The surface this binder covers on a bacterial phage tail assembly protein is made of helices and an adjoining loop. It is largely nonpolar, with exposed backbone groups along the loop and charged side chains toward its edge. The binder, an 84-residue miniprotein, lies against it with its first and third helices.

Target sequence: MKESIQEIKLSEPLQFGTERIETLTFRKAKAKDFREMPITPNVGDLLNVAAKLTAQPYSVIDMLSPKDMAEVMKILGELMGDGPETGVKL

Starting binder sequence: SLVRLAANNLDSTKELYQRIIRDSGFTEEGKAEGMRQIDEAVEANKAEIARLAAEGKTKAEIAKAHLKQQFELGALLEQIIADN

Predicted complex (target, then binder):
């Protein structure tokens, strides 16, 4: 089963205005999502990509607990990983 | 240079992740071990970038390695948190 969308349940739900955010849902990445990412990104640059993929403002991503941030980084690696290899697996 | 930029980014990641560990509720032994693991990984990653540059790898190849390093450091932090 190929998951084209990944979802994280936040260990510490966030409050943004009147909205309570309990999950983040990541869409598939597109080239435009990396337009502003430098060739050698720091953590902040990668979290900005996460904001785009989850359709969340920076301020929401900035409120992630350390545990939830680490999970976001892991999911980004999986979404952005590797290389399309091997047409045989299709 | 690209090598210097990557090293600076890796040091920035180290400082952030070690601060998270230092400010955690882990035991002092857990904090020391987690901070050691982050330091060791960052130093190995800097050495890898320097080695790739010395081998004549392209900017694109070095940047790809650096991106992977950043994700691996995030996974390491997640593992450290899970272990404590």
């Amino acid at each position: 089963m190929k998951e084209s969308i990944q979802e994280i349940k936040l260990s510490e739900p966030l409050q943004f205005g009147t909205e309570r955010i309990e999950t983040l849902t990541f869409r598939k990445a597109k080239a435009k999502d990396f337009r502003e990412m430098p060739i050698t990104p720091n953590v902040g640059d990668l979290l900005n990509v996460a904001a785009k993929l989850t359709a969340q403002p920076y301020s929401v991503i900035d409120m992630l607990s350390p545990k939830d941030m680490a999970e976001v980084m892991k999911i980004l690696g999986e979404l952005m990983g590797d290389g399309p290899e091997t047409g045989v697996k299709l | 240079s690209l090598v210097r930029l990557a090293a600076n980014n890796l040091d920035s990641t180290k400082e952030l992740y070690q601060r998270i560990i230092r400010d955690s509720g882990f035991t002092e032994e857990g904090k020391a071990e987690g901070m050691r693991q982050i330091d060791e990984a960052v130093e190995a990653n800097k050495a890898e970038i320097a080695r790739l540059a010395a081998e004549g790898k392209t900017k694109a190849e070095i940047a790809k390695a650096h991106l992977k390093q950043q994700f691996e450091l995030g996974a390491l932090l997640e593992q450290i948190i899970a272990d404590n």

All structures and outcomes here are computed, not measured, with each sequence change judged by how a structure prediction model scores the interface.

At the outset, the binder's first helix lays Thr13, Leu16 and Tyr17 against target Val43. From the third helix, Phe71 rests among target Leu46, Leu76, Gly77 and Met80, while His66 and Gln70 hydrogen-bond to the backbone of target Pro41. Each variant is built on and compared with the best design so far, called the template. Residues belong to the binder unless identified as the target's.

The first variant has methionine in place of Phe71, valine in place of Leu77 and glutamine in place of Glu78, and it is predicted to weaken binding. Its position on the target is uncertain, so only the old contacts offer clues. It gives up the ring at 71, shortens a side chain touching target Ala70 and removes the charge paired with target Lys74. The starting design remains the template.

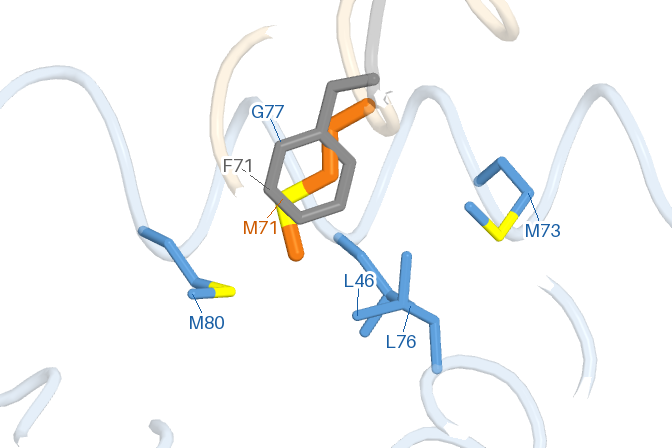
Methionine in place of Phe71 near target Leu46, Leu76 and Met80, with the old side chain gray, the new one orange and target residues blue. Only one of the repeated predictions is pictured each time, with dashes for its possible hydrogen bonds; the discussion ignores those that don't recur across predictions.

With glutamate in place of Leu2, asparagine in place of Gln70 and isoleucine in place of Phe71, the design comes out far behind in the prediction and has no reliable placement. The shorter asparagine may fall short of the target's Pro41 backbone, and branched isoleucine may fit poorly where a flat ring lay.

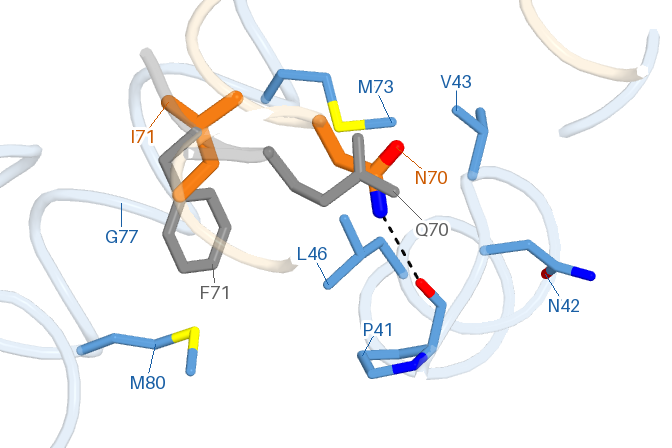
Asparagine in place of Gln70 and isoleucine in place of Phe71, with target Pro41, Leu46 and Met80.

Phenylalanine in place of Tyr17, together with arginine in place of Lys64, is predicted to strengthen binding. Phe17 keeps tyrosine's contacts with target Val43 and Met69 and adds Met73, suggesting that this nonpolar patch suits a ring without a hydroxyl. Arg64 only grazes target Thr86. Nearby, Asn9 gains a hydrogen bond to the target's Pro41 backbone as His66 loses one, and Gln70 leaves target Leu46. Both mutations enter the template.

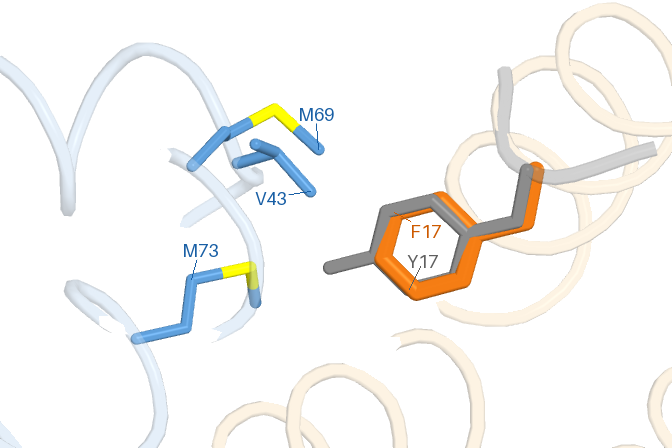
Phenylalanine in place of Tyr17, beside target Val43, Met69 and Met73.

A variant with leucine in place of Asn9, tyrosine in place of Leu67 and leucine in place of Ile81 is far inferior by the score. No dependable complex emerges. Leucine's side chain cannot make hydrogen bonds like those from Asn9 to the backbone of target Thr40 and Pro41, and tyrosine may crowd the space Leu67 occupies among target Met37, Pro41 and Met80.

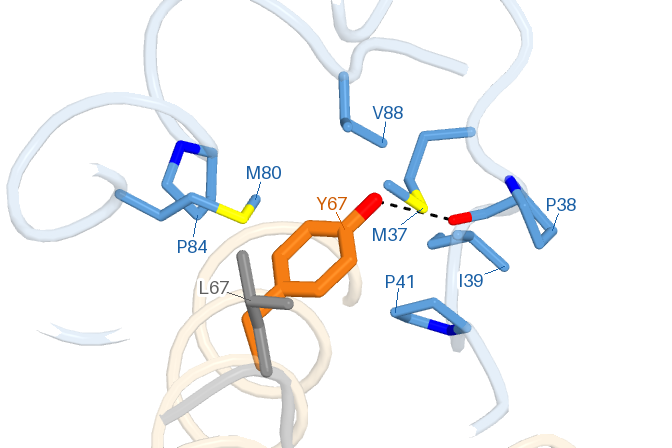
Tyrosine in place of Leu67, with target Met37, Pro41 and Met80.

Methionine in place of both Phe71 and Gly74 is predicted to diminish binding greatly. Gly74 lies close to target Ala70 and Met73, so a side chain there might either fill space or collide. With the ring at 71 also gone and the docking unresolved, the two effects cannot be separated.

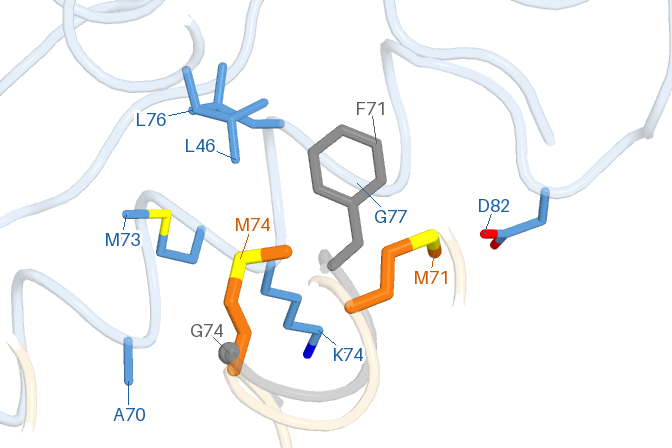
Methionine in place of Phe71 and Gly74, near target Leu46, Ala70 and Met73.

Next come valine in place of Ala6, leucine in place of Thr13 and serine in place of Phe71, which are predicted to be very harmful. The model cannot place this binder with assurance. Small, polar serine would probably leave the target's Leu46, Leu76 and Met80 uncovered, though the larger side chains near target Thr40 and Val43 may also contribute.

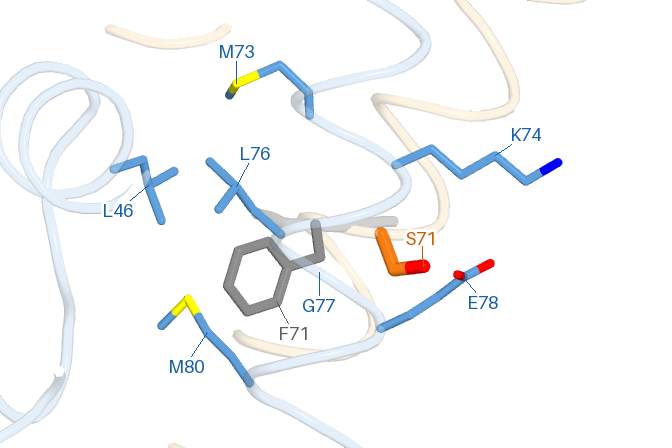
Serine in place of Phe71, with target Leu46, Leu76 and Met80.

Glutamine in place of Phe71 and phenylalanine in place of Ile81 leave the design far behind in the prediction, without a settled orientation. Glutamine has more reach than serine, but its amide would find few partners among nonpolar side chains. The mutation at 81 also adds bulk beside target Lys67.

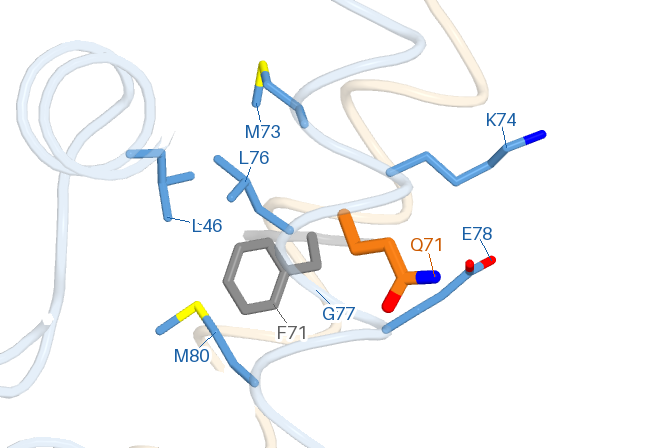
Glutamine in place of Phe71, among target Leu46, Met73 and Met80.

The combination of methionine in place of Leu16, tyrosine in place of Phe71 and tryptophan in place of Gly74 is predicted to weaken binding sharply. Tyrosine preserves the ring but may bury a hydroxyl, and tryptophan may be too large for the gap by target Ala70 and Met73. There is no trustworthy structure to confirm either idea.

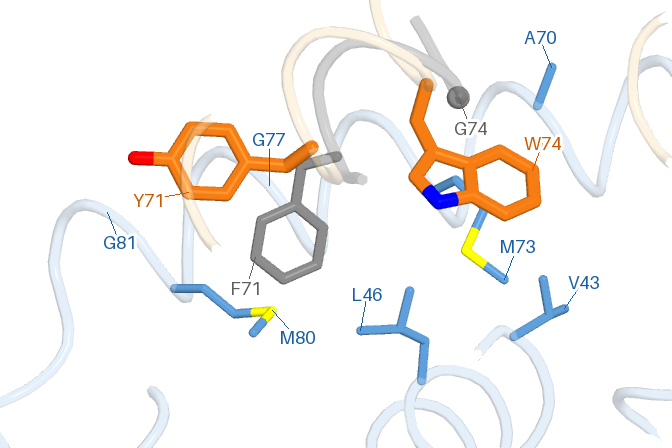
Tyrosine in place of Phe71 and tryptophan in place of Gly74, with target Leu46, Ala70 and Met73.

Glycine in place of Phe17, glutamate in place of Ala63 and isoleucine in place of Leu67 make a variant that is much inferior by the score, its arrangement on the target uncertain. Glycine removes the ring covering target Val43, Met69 and Met73 and tends to destabilize helices. Glutamate, meanwhile, brings a charge next to the target's nonpolar Ile39.

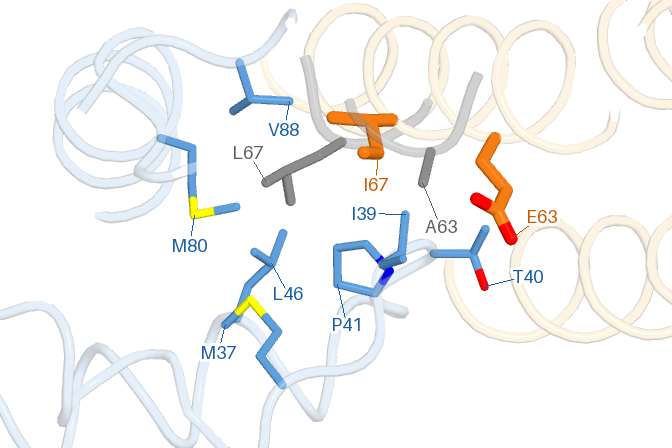
Isoleucine in place of Leu67 and glutamate in place of Ala63, near target Met37, Ile39 and Pro41.

For aspartate in place of Ala63 with leucine in place of Phe71, the prediction is a large weakening of binding, again without a credible complex. Leucine is smaller than the ring but still nonpolar. Aspartate is a poor helix former and would sit charged beside target Ile39. Either could be responsible.

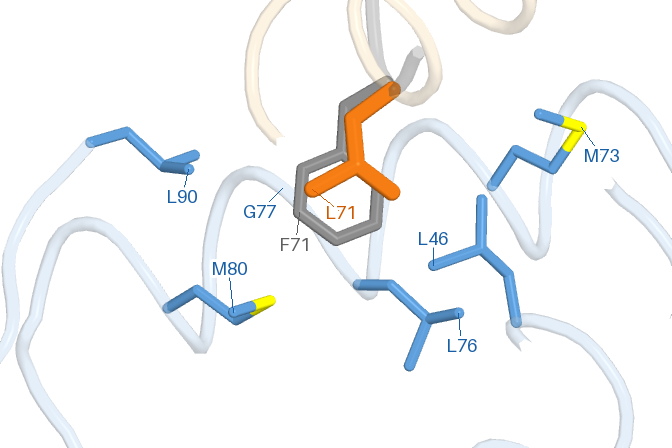
Leucine in place of Phe71, with target Leu46, Leu76 and Met80.

Another variant carries valine in place of Leu5, lysine in place of Leu67 and glutamine in place of Lys68, and it comes out well behind in the prediction. Its docking is unclear. Since Leu5 only brushes the target and Lys68 has no consistent partner, suspicion falls on the charge introduced among target Met37, Pro41 and Met80.

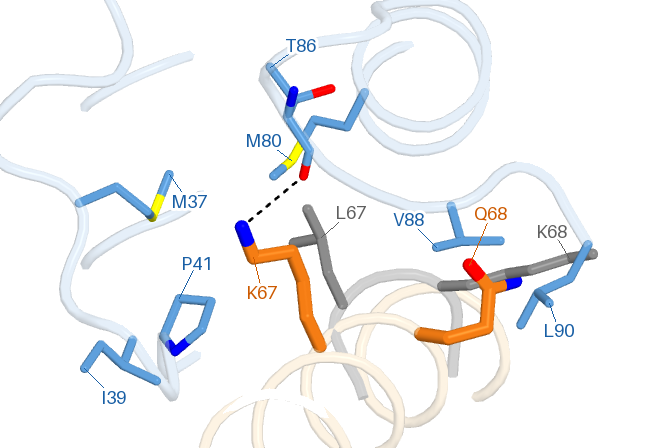
Lysine in place of Leu67 and glutamine in place of Lys68, with target Met37, Pro41 and Met80.

Tyrosine in place of Phe17, with methionine in place of Ile20, is predicted to diminish binding. Met20 keeps the contact with target Pro66 and adds Met69, but Tyr17 merely skims target Val43, Met69 and Met73. The hydrogen bond to target Pro41 passes from Asn9 back to His66, and Gln70 returns to target Leu46. This reversal of the earlier shifts points to the hydroxyl at 17, although Met20 may share in the outcome. The template keeps Phe17 and Ile20.

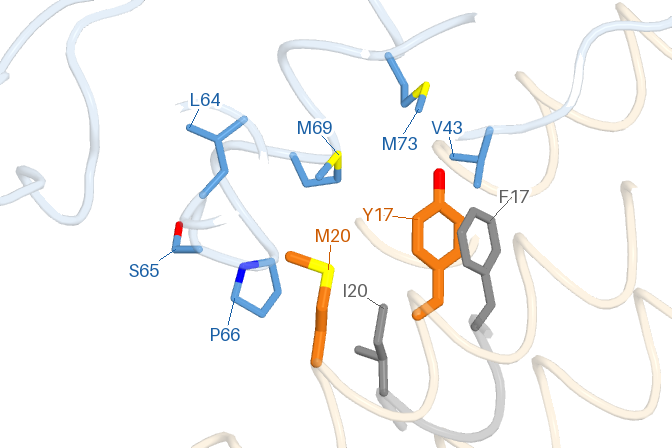
Methionine in place of Ile20 and tyrosine in place of Phe17, beside target Val43, Pro66 and Met69.

With leucine in place of Phe17, tyrosine in place of Leu77 and lysine in place of Glu78, the variant is far inferior by the score and cannot be positioned reliably. Glu78 sits near target Glu71 but forms a salt bridge with target Lys74, so reversing its charge could trade one repulsion for another. Leucine also offers less surface than the ring at 17.

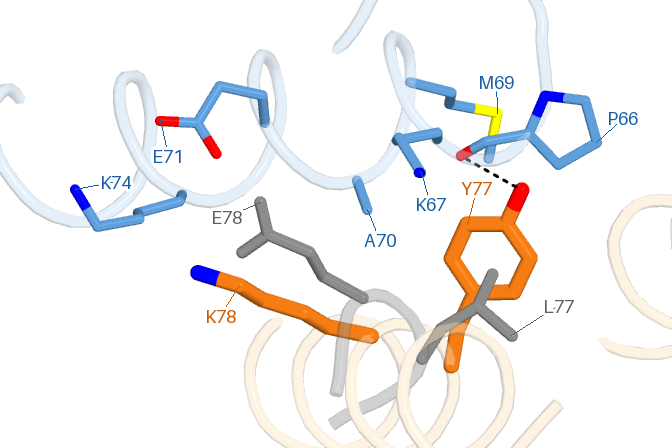
Lysine in place of Glu78 and tyrosine in place of Leu77, with target Ala70, Glu71 and Lys74.

Tryptophan in place of Leu2, glutamate in place of Leu67 and lysine in place of Glu78 are together predicted to be very harmful. No firm binding geometry results. Besides forfeiting the salt bridge, the variant puts an acid into the nonpolar surroundings of position 67 and a bulky ring beside target Ile39 and Thr40.

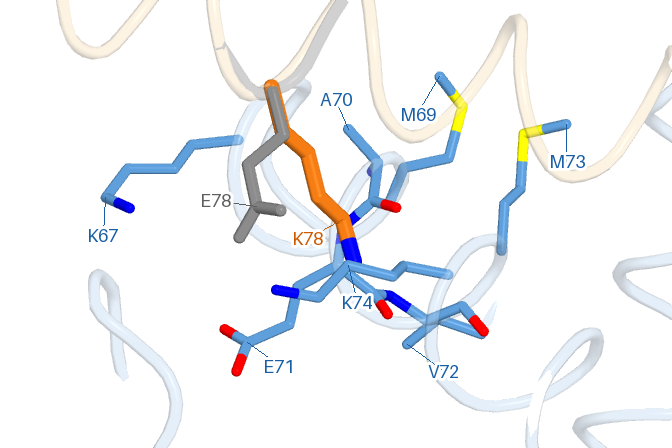
Lysine in place of Glu78 near target Glu71 and Lys74, with the variant laid onto the earlier design's pose.

Isoleucine in place of both Ala6 and Ala63, with glutamate in place of Phe71, is predicted to weaken binding severely. The complex is poorly defined. Burying a carboxylate against target Leu46 and Met80 would be costly, and the isoleucines may crowd the target's loop at Ile39 and Thr40.

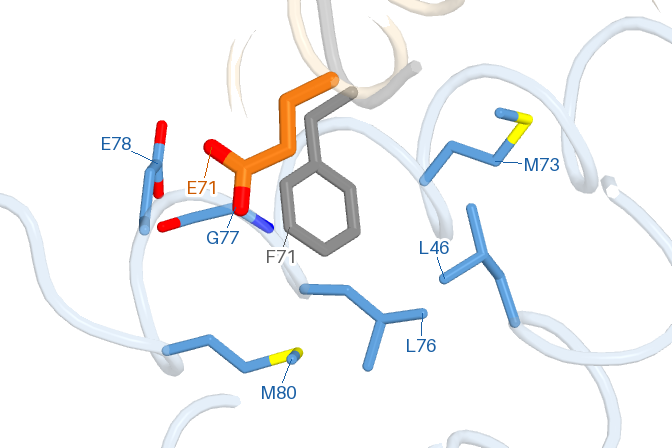
Glutamate in place of Phe71 near target Leu46 and Met80, with the variant laid onto the earlier design's pose.

Phenylalanine in place of Leu16, methionine in place of Leu67 and leucine in place of Phe71 are predicted to boost binding greatly. Phe16 stays on target Val43 and extends to Met69. The longer, flexible Met67 retains target Met37, Pro41 and Met80 while reaching Phe34 and Leu46. Leu71 touches the same residues as the ring did, and Asn9 loses contact with target Asn42.

Broader nonpolar coverage plausibly explains the gain, though no single mutation can be credited. Leucine at 71 evidently fits in this company, so its earlier setback may reflect Asp63 or the absence of these new neighbours. This variant becomes the template.

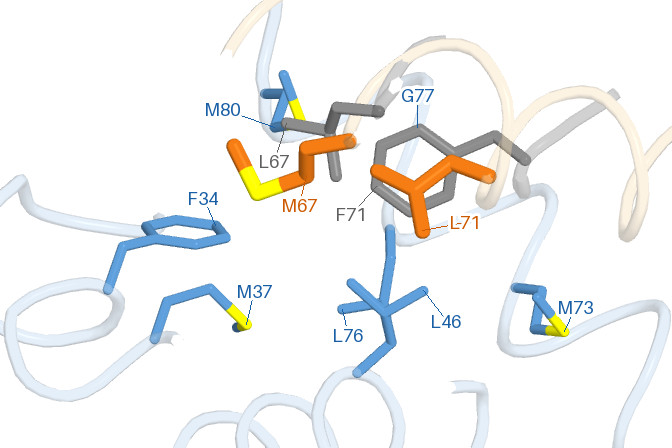
Leucine in place of Phe71 and methionine in place of Leu67, with target Phe34, Met37, Leu46 and Met80.

Lysine in place of Ala63, phenylalanine in place of Leu71 and leucine in place of Gly74 bring the design out ahead in the prediction. The binder shifts on the target. Lys63 lies along target Phe34 and Ile39 and hydrogen-bonds to the backbone of Phe34 and Met37, as befits a long nonpolar stem ending in a donor. The restored Phe71 adds target Met37, Val49 and Met73 to leucine's partners, and Leu74 settles against target Leu46 and Met73.

Arg64 now meets target Phe34 and Gly81 and bonds to the backbone of Met80. These gains appear to outweigh losses on the first helix, where Leu2 leaves target Ile39, Phe16 leaves target Met69 and Asn9 drops its bond to target Thr40. All three mutations are carried forward.

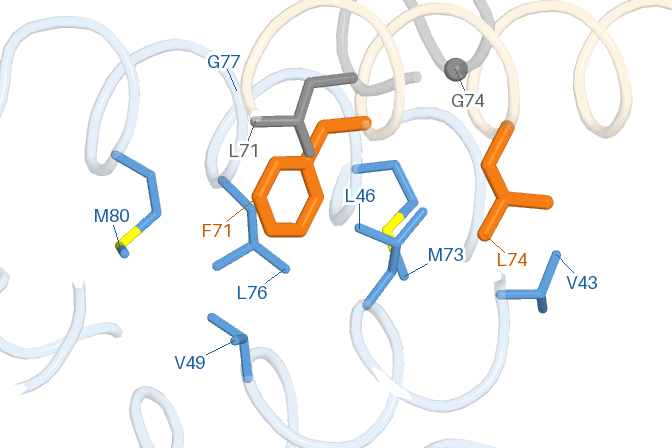
Phenylalanine in place of Leu71 and leucine in place of Gly74, among target Leu46, Val49, Met73 and Met80.

Histidine in place of Asn9 and alanine in place of Ile81 are predicted to diminish binding greatly, and the binder's placement becomes doubtful. The bulkier histidine may be unable to reproduce the hydrogen bond to the target's Pro41 backbone, while alanine would cover less of target Pro66.

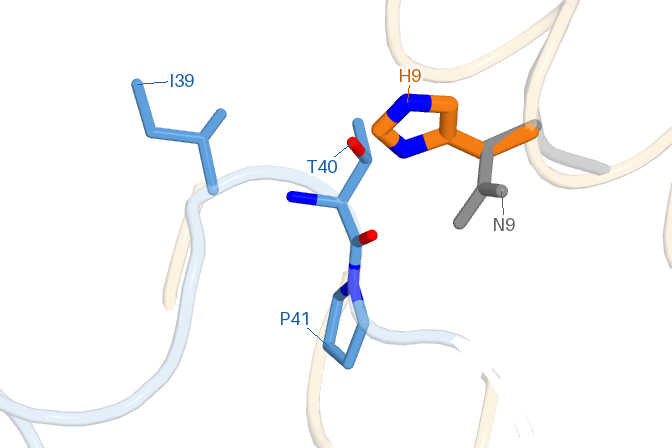
Histidine in place of Asn9 beside target Thr40 and Pro41, with the variant laid onto the earlier design's pose.

A variant with glutamate in place of Lys63, tyrosine in place of Arg64 and alanine in place of Glu78 is far inferior by the score. Glu63 still touches target Ile39 but loses lysine's backbone hydrogen bonds, as expected if they require a donor. Tyr64 bonds to the backbone of target Met80 and Gly83, yet neither new residue reaches target Phe34. Ala78 gives up target Pro66. Elsewhere, Phe71 loses target Met37 and Lys68 loses a salt bridge to the target's Glu78, losses apparently not offset by Glu72 moving away from that same acid.

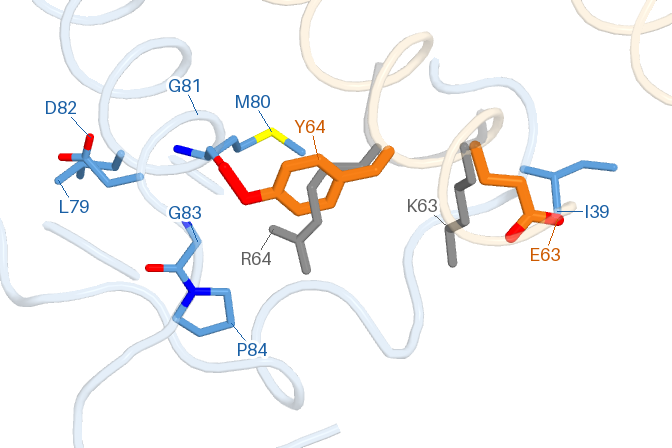
Tyrosine in place of Arg64 and glutamate in place of Lys63, with target Ile39, Met80 and Gly83.

The best design overall is therefore the template carrying Phe16, Phe17, Lys63, Arg64, Met67 and Leu74, with the original Phe71 restored. It is confidently modelled and comes out far ahead of the start in the prediction.

Final binder sequence: SLVRLAANNLDSTKEFFQRIIRDSGFTEEGKAEGMRQIDEAVEANKAEIARLAAEGKTKAEIKRAHMKQQFELLALLEQIIADN

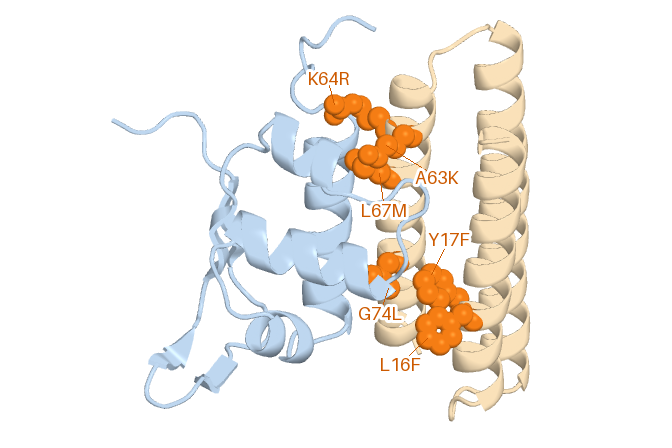
The whole final complex, with the target pale blue, the binder pale orange and side chains that differ from the start as orange spheres.

For this target, the predictions favor a nonpolar centre on the binder's third helix: phenylalanine at 71, or leucine with suitable neighbours, against target Leu46, Leu76 and Met80, flanked by methionine at 67 and leucine at 74. On the first helix, they favor phenylalanines at 16 and 17 over target Val43. Around this centre, they favor hydrogen-bond donors facing the target's backbone, with Asn9 and Gln70 at Pro41, Lys63 at Phe34 and Met37, and Arg64 at Met80 and Pro84. Because the mutations came in groups, the warnings are inferences, but the predictions argue against polar or charged side chains at 67 and 71, acids at 63, and a hydroxyl or loss of the ring at 17.